Researcher: The target is the pilus assembly protein PilZ from Nitrobacteraceae, possibly just one domain of it, and the binder is a nanobody.

Target sequence: MDDNRRFPRREIGEPAHVSFNGVSLGCLLVNISEEGAAIEVDNTAYVPERFRLVTSGGVRDCRLVWIKQNRIGVAFDH

Starting nanobody: QVQLQESGGGLVQAGGSLRLSCAVSGSTLRIAAADWYRQAPGKQRELVASLEFPFPPEYADSVKGRFTITRDNAKNTVYLQMNSLKPEDTAVYYCHAALPIRRGGTGNTDYWGQGTQVTVSS

Where does it sit?

Modeller: Against the target's strand residues Val65 to Lys68, the neighbouring stretch from Asn31 to Ala38, and a loop around Phe7. Numbering is sequential along each chain, with no antibody scheme. All structures and outcomes here are computed predictions, unverified by measurement.

Researcher: Each variant edits the best nanobody so far, the parent. Is binding gained or reduced with Thr106 to Arg and Asp110 to Gln, in CDR3?

Modeller: Predicted binding is gained, so this becomes the parent. Thr106 has no steady contact, whereas the longer arginine hydrogen-bonds to the backbone of target Thr44 and Val47 and rests against Leu64 and Ile67. Gln110 still touches target Lys68 and adds a hydrogen bond to Gln69's backbone. Either edit could be responsible.

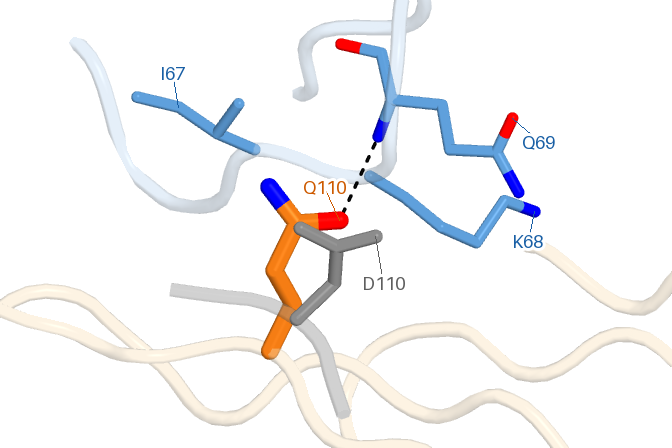
Asp110 to Gln beside target Ile67, Lys68 and Gln69, with the old side chain gray, the new one orange and target residues blue. Throughout, dashed lines are the polar contacts of just the one model drawn; some don't hold up in repeat predictions, and the text doesn't count them.

Researcher: Is the variant with Ala98 to Leu and Pro100 to Phe, both in CDR3, a poorer binder than the parent?

Modeller: Yes, far poorer in the prediction. Leu98 keeps alanine's contact with target Lys68, and Phe100 lies against target Val65, which proline only grazes. However, binder Ala33 loses its contacts and binder Asp35 its salt bridge to target Arg6. The added bulk may displace them.

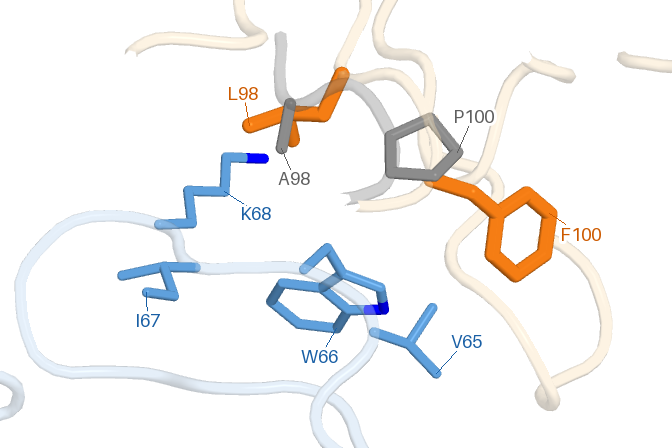
Ala98 to Leu and Pro100 to Phe, with target Val65 through Lys68.

Researcher: Do Ala33 to Ser in CDR1 and Ala98 to Ser make the association less stable?

Modeller: Yes, it is predicted to be much less stable, with no reliable pose. In the parent, both alanines touch target Lys68, and Ala33 also meets Trp66. Hydroxyls may be poorly accommodated there, but neither edit can be singled out.

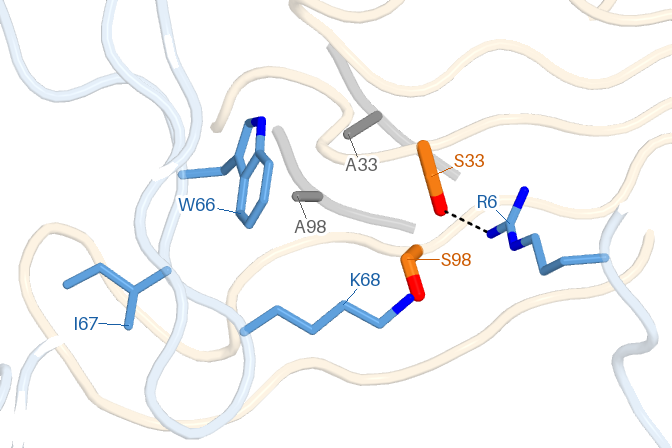
Ala33 to Ser and Ala98 to Ser, with target Trp66, Ile67 and Lys68.

Researcher: After Gly105 to Asp in CDR3, does binding go down?

Modeller: Yes, predicted binding goes down. Glycine brushes target Glu49, while aspartate finds no lasting contact. Repulsion from that glutamate or lost loop flexibility could explain it.

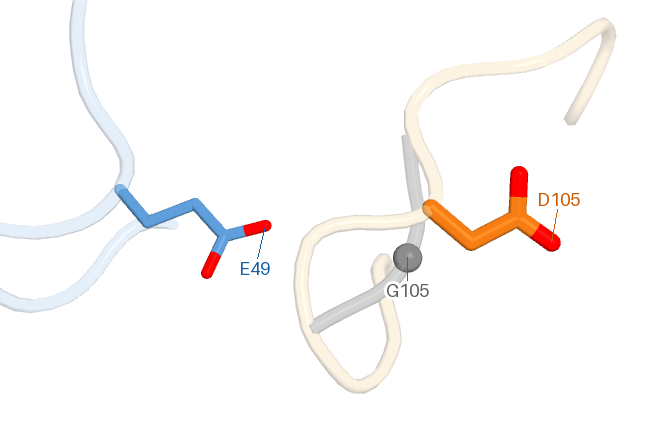
Gly105 to Asp near target Glu49.

Researcher: With Phe55 to Leu in CDR2 and Arg106 to Leu, is the variant stronger or weaker than the parent?

Modeller: Much weaker, as modelled. Leu55 retains target Asn31, Ile32 and Ala38 but loses Ala37. Leu106 gives up all of arginine's contacts, and its side chain cannot donate hydrogen bonds. Both losses may matter.

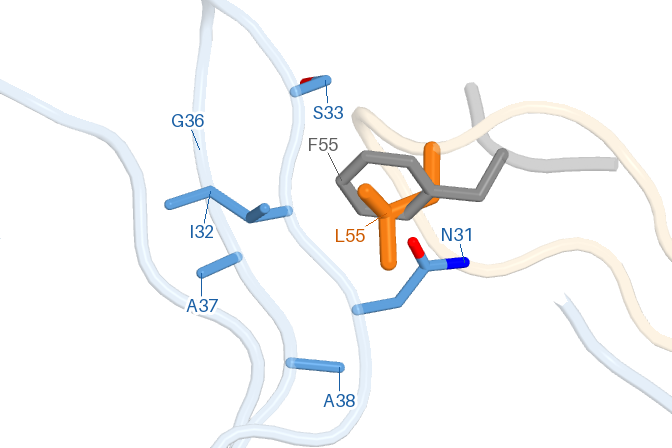
Phe55 to Leu, with target Asn31, Ile32, Ala37 and Ala38.

Researcher: Is binding gained or reduced when Tyr59 to Phe in CDR2 accompanies Gly105 to Asp?

Modeller: Reduced, in the prediction. Either ring at 59 only skims target Phe7, and Asp105 again lacks a steady partner. The aspartate is unfavorable alone, so removing the hydroxyl offers no evident rescue.

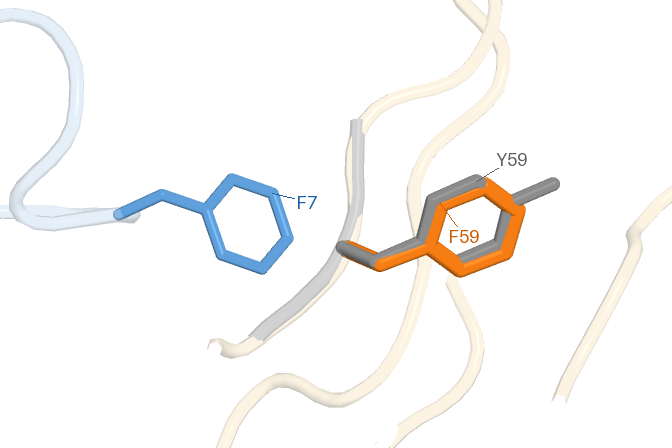
Tyr59 to Phe near target Phe7, with the old binder laid onto the new pose.

Researcher: Is the variant with Asp35 to Leu, in CDR1, a poorer binder?

Modeller: Yes, it is expected to be far poorer, and its placement is uncertain. Asp35 forms salt bridges with target Arg6 and Lys68. Leucine offers these charged groups no polar partner, which may contribute.

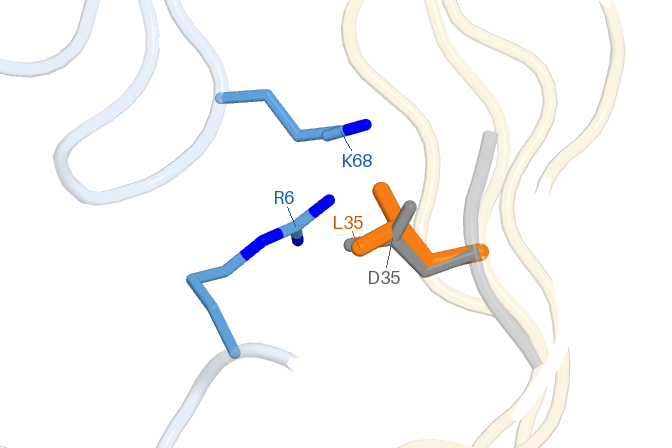
Asp35 to Leu by target Arg6 and Lys68, with the variant laid onto the parent's pose.

Researcher: Does Pro100 to Tyr make the association less stable?

Modeller: No, the modelled association becomes more stable, and the edit is kept. Tyrosine turns a glancing contact with target Val65 into packing. Binder Phe53 also regains Val65 and a backbone hydrogen bond to target Trp66, though some Lys68 contacts go. Phe100 makes similar contacts, so that earlier setback may stem from Leu98 or the missing hydroxyl.

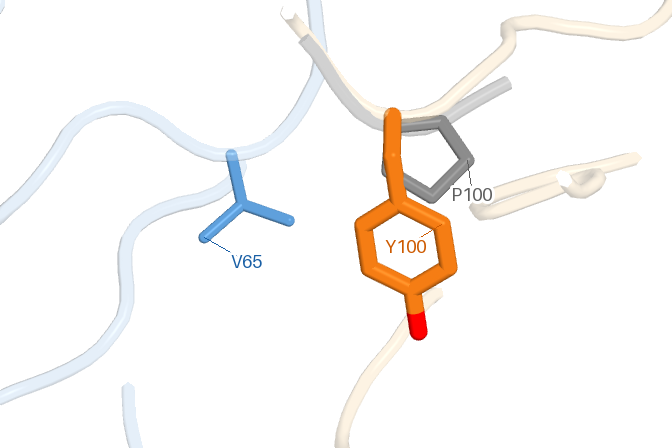
Pro100 to Tyr beside target Val65.

Researcher: After Phe55 to Asn and, in CDR3, His96 to Asn, does binding go down?

Modeller: Yes, sharply, according to the prediction. Phe55 spans target Asn31, Ile32, Ser33, Ala37 and Ala38, whereas the small, polar asparagine reaches only Asn31. Asn96 trades histidine's packing against target Lys68 and Gln69 for a hydrogen bond to Lys68. That bond apparently cannot offset the lost packing.

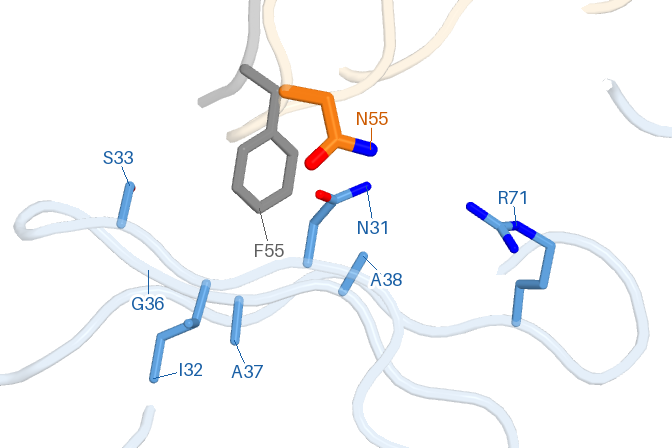
Phe55 to Asn, with target Asn31 to Ser33 and Gly36 to Ala38.

Researcher: Which better describes the variant with Pro54 to Gly in CDR2 and Gly105 to Arg: stronger or weaker?

Modeller: A weaker predicted binder. Proline sits against target Glu35 and Gly36; glycine loses both and may loosen the loop. Arg105 forms no lasting contact with target Glu49, despite the opposite charge. Their separate effects are unknown.

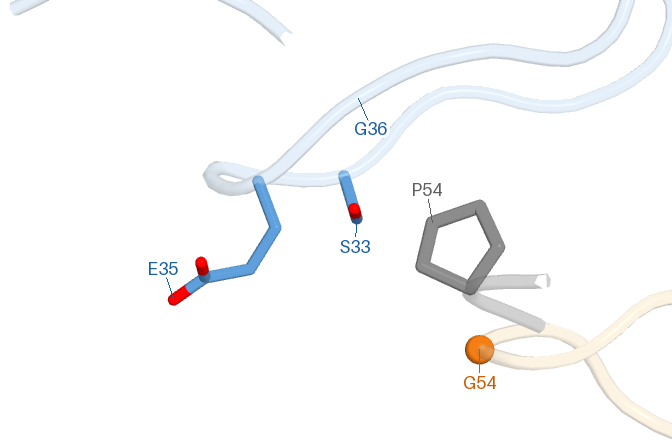
Pro54 to Gly, with target Ser33, Glu35 and Gly36.

Researcher: Is binding gained or reduced with Asp35 to Leu plus Phe55 to Trp?

Modeller: Greatly reduced in the prediction, with no trustworthy pose to show what replaces the salt bridges or the phenyl ring's packing. Leu35 alone does likewise, so this says little about tryptophan.

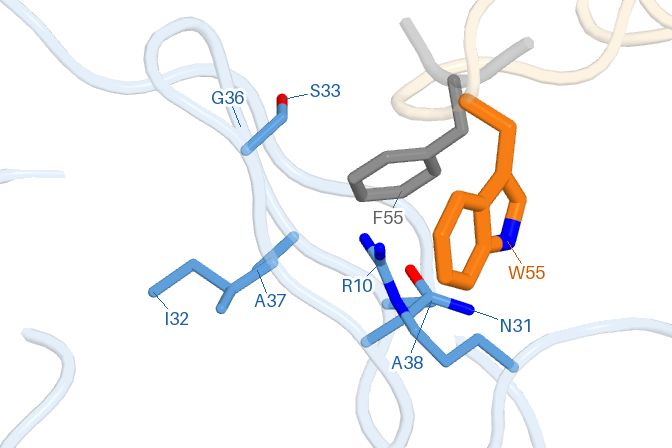
Phe55 to Trp, with target Asn31 to Ser33 and Gly36 to Ala38.

Researcher: Is the variant with Glu58 to Met in CDR2 and Gln110 to Asp a poorer binder?

Modeller: No, it is a better predicted binder and the new parent. Glu58 touches target Phe7 but lies near the like-charged Glu11; methionine removes that charge and makes no steady contact. Asp110 keeps glutamine's contacts and places a negative charge by target Lys68. Binder Asp35, Ser50 and Glu52 now engage target Arg9, which takes over from Arg6. Better charge matching is plausible, from either edit.

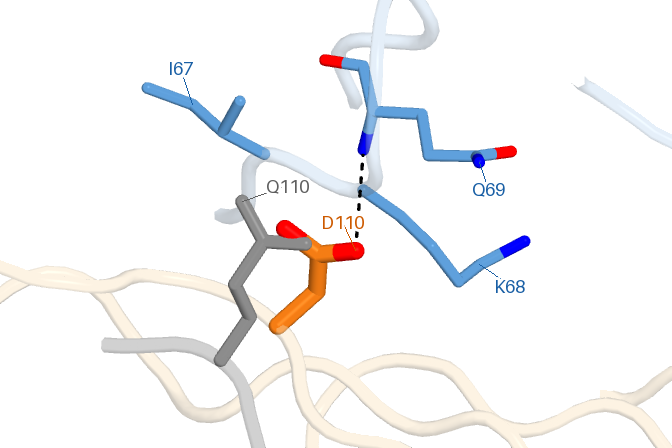
Gln110 to Asp, with target Ile67, Lys68 and Gln69.

Researcher: Does Asp35 to Tyr make the association less stable?

Modeller: No, predicted stability is about the same, so the parent stays. Tyrosine still lies against target Lys68, but the salt bridges from binder positions 35 and 52 to Arg9 and Lys68 vanish. The contacts don't explain this tolerance. Charge at 35 seems dispensable in this parent, although leucine fares badly in earlier ones.

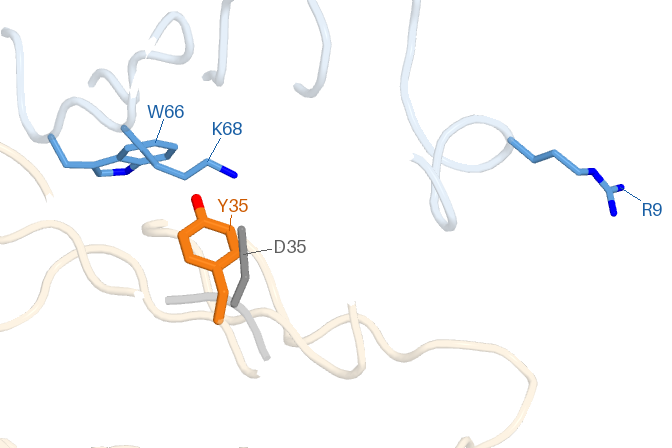
Asp35 to Tyr, with target Arg9, Trp66 and Lys68.

Researcher: After Phe55 to Gly, does binding go down?

Modeller: Yes, it is expected to fall. Glycine makes a backbone hydrogen bond to target Asn31 but leaves the patch beneath the ring uncovered. As a lone edit, this suggests that the ring's packing matters.

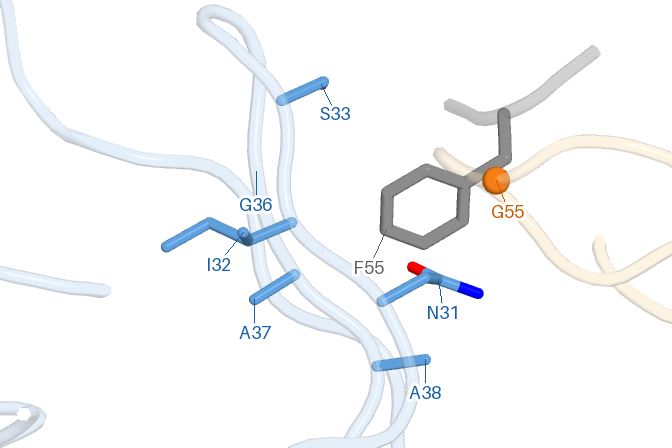
Phe55 to Gly, with target Asn31 to Ser33 and Gly36 to Ala38.

Researcher: Is the variant with Glu52 to Met, in CDR2, stronger or weaker?

Modeller: Weaker, as computed. Glutamate forms salt bridges with target Arg9, Lys68 and Arg71, while neutral methionine keeps only the contact with Trp66. Binder Asp35 and Ser50 also lose Arg9, suggesting that Glu52 helps organize this charged cluster.

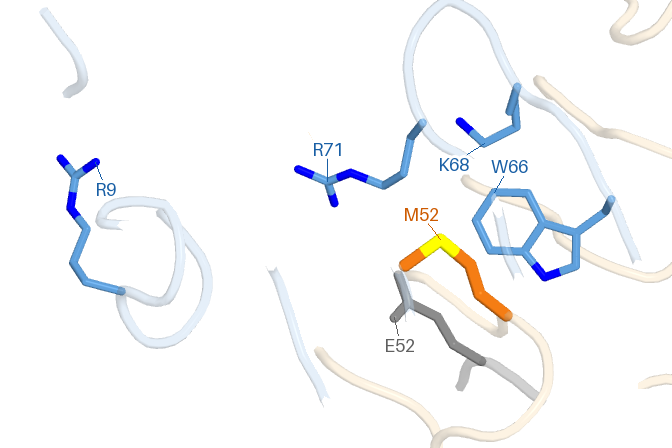
Glu52 to Met, with target Arg9, Trp66, Lys68 and Arg71.

Researcher: Is binding gained or reduced with Met58 to Glu and Ala98 to Leu?

Modeller: Predicted binding is greatly reduced. Glu58 touches target Phe7 again, and Leu98 reaches Trp66 as well as Lys68. But the pose shifts, separating binder Ala33 from target Trp66, Asp35 from Arg9 and Glu52 from Arg71. Both Leu98 variants fare badly, hinting at crowding, though that edit never appears alone.

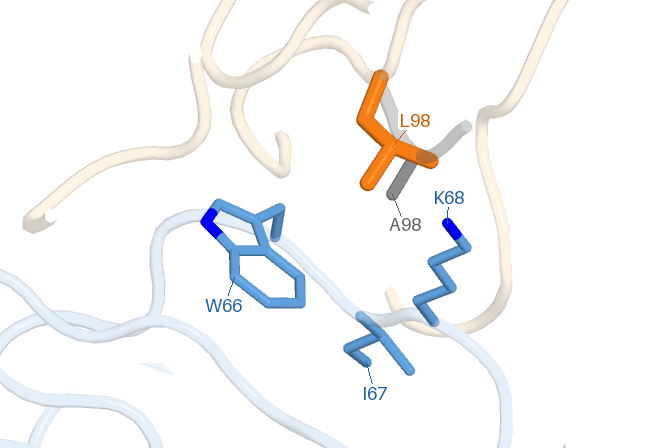
Ala98 to Leu, with target Trp66, Ile67 and Lys68.

Researcher: Which design is best overall?

Modeller: The one carrying Glu58 to Met, Pro100 to Tyr and Thr106 to Arg, with Asp110 restored. It is predicted to bind far better than the starting nanobody, with a confidently modelled interface.

Final sequence: QVQLQESGGGLVQAGGSLRLSCAVSGSTLRIAAADWYRQAPGKQRELVASLEFPFPPMYADSVKGRFTITRDNAKNTVYLQMNSLKPEDTAVYYCHAALYIRRGGRGNTDYWGQGTQVTVSS

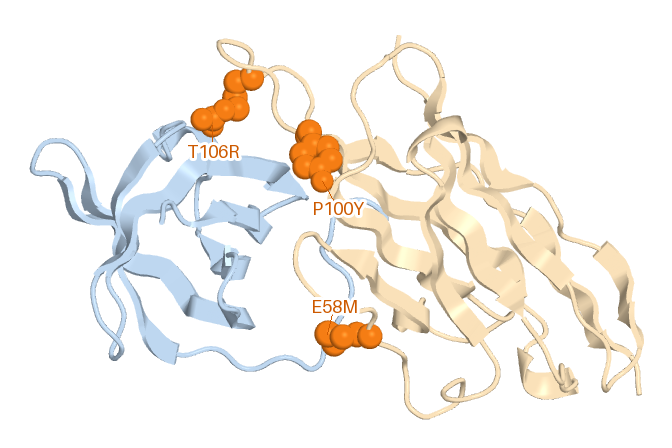
The final complex, with the target pale blue, the binder pale orange and side chains that differ from the start as orange spheres.

Researcher: What does this target want from a binder?

Modeller: The predictions favor an acid at binder position 52, facing target Arg9, Lys68 and Arg71, supported by Asp35, although tyrosine is tolerated there. They favor Phe55 over the patch around target Ile32 and Ala38, and Tyr100 against Val65, beside binder Phe53 and Ile101, which hydrogen-bond along the target's strand. Less certainly, because the evidence comes from paired edits, they favor Arg106 reaching the target's backbone, an uncharged residue at 58, and keeping Pro54, His96, Asp110 and the small alanines at 33 and 98.

They disfavor shrinking Phe55, removing the charge at 52, leucine at 35, aspartate at 105 and, probably, extra bulk at 98.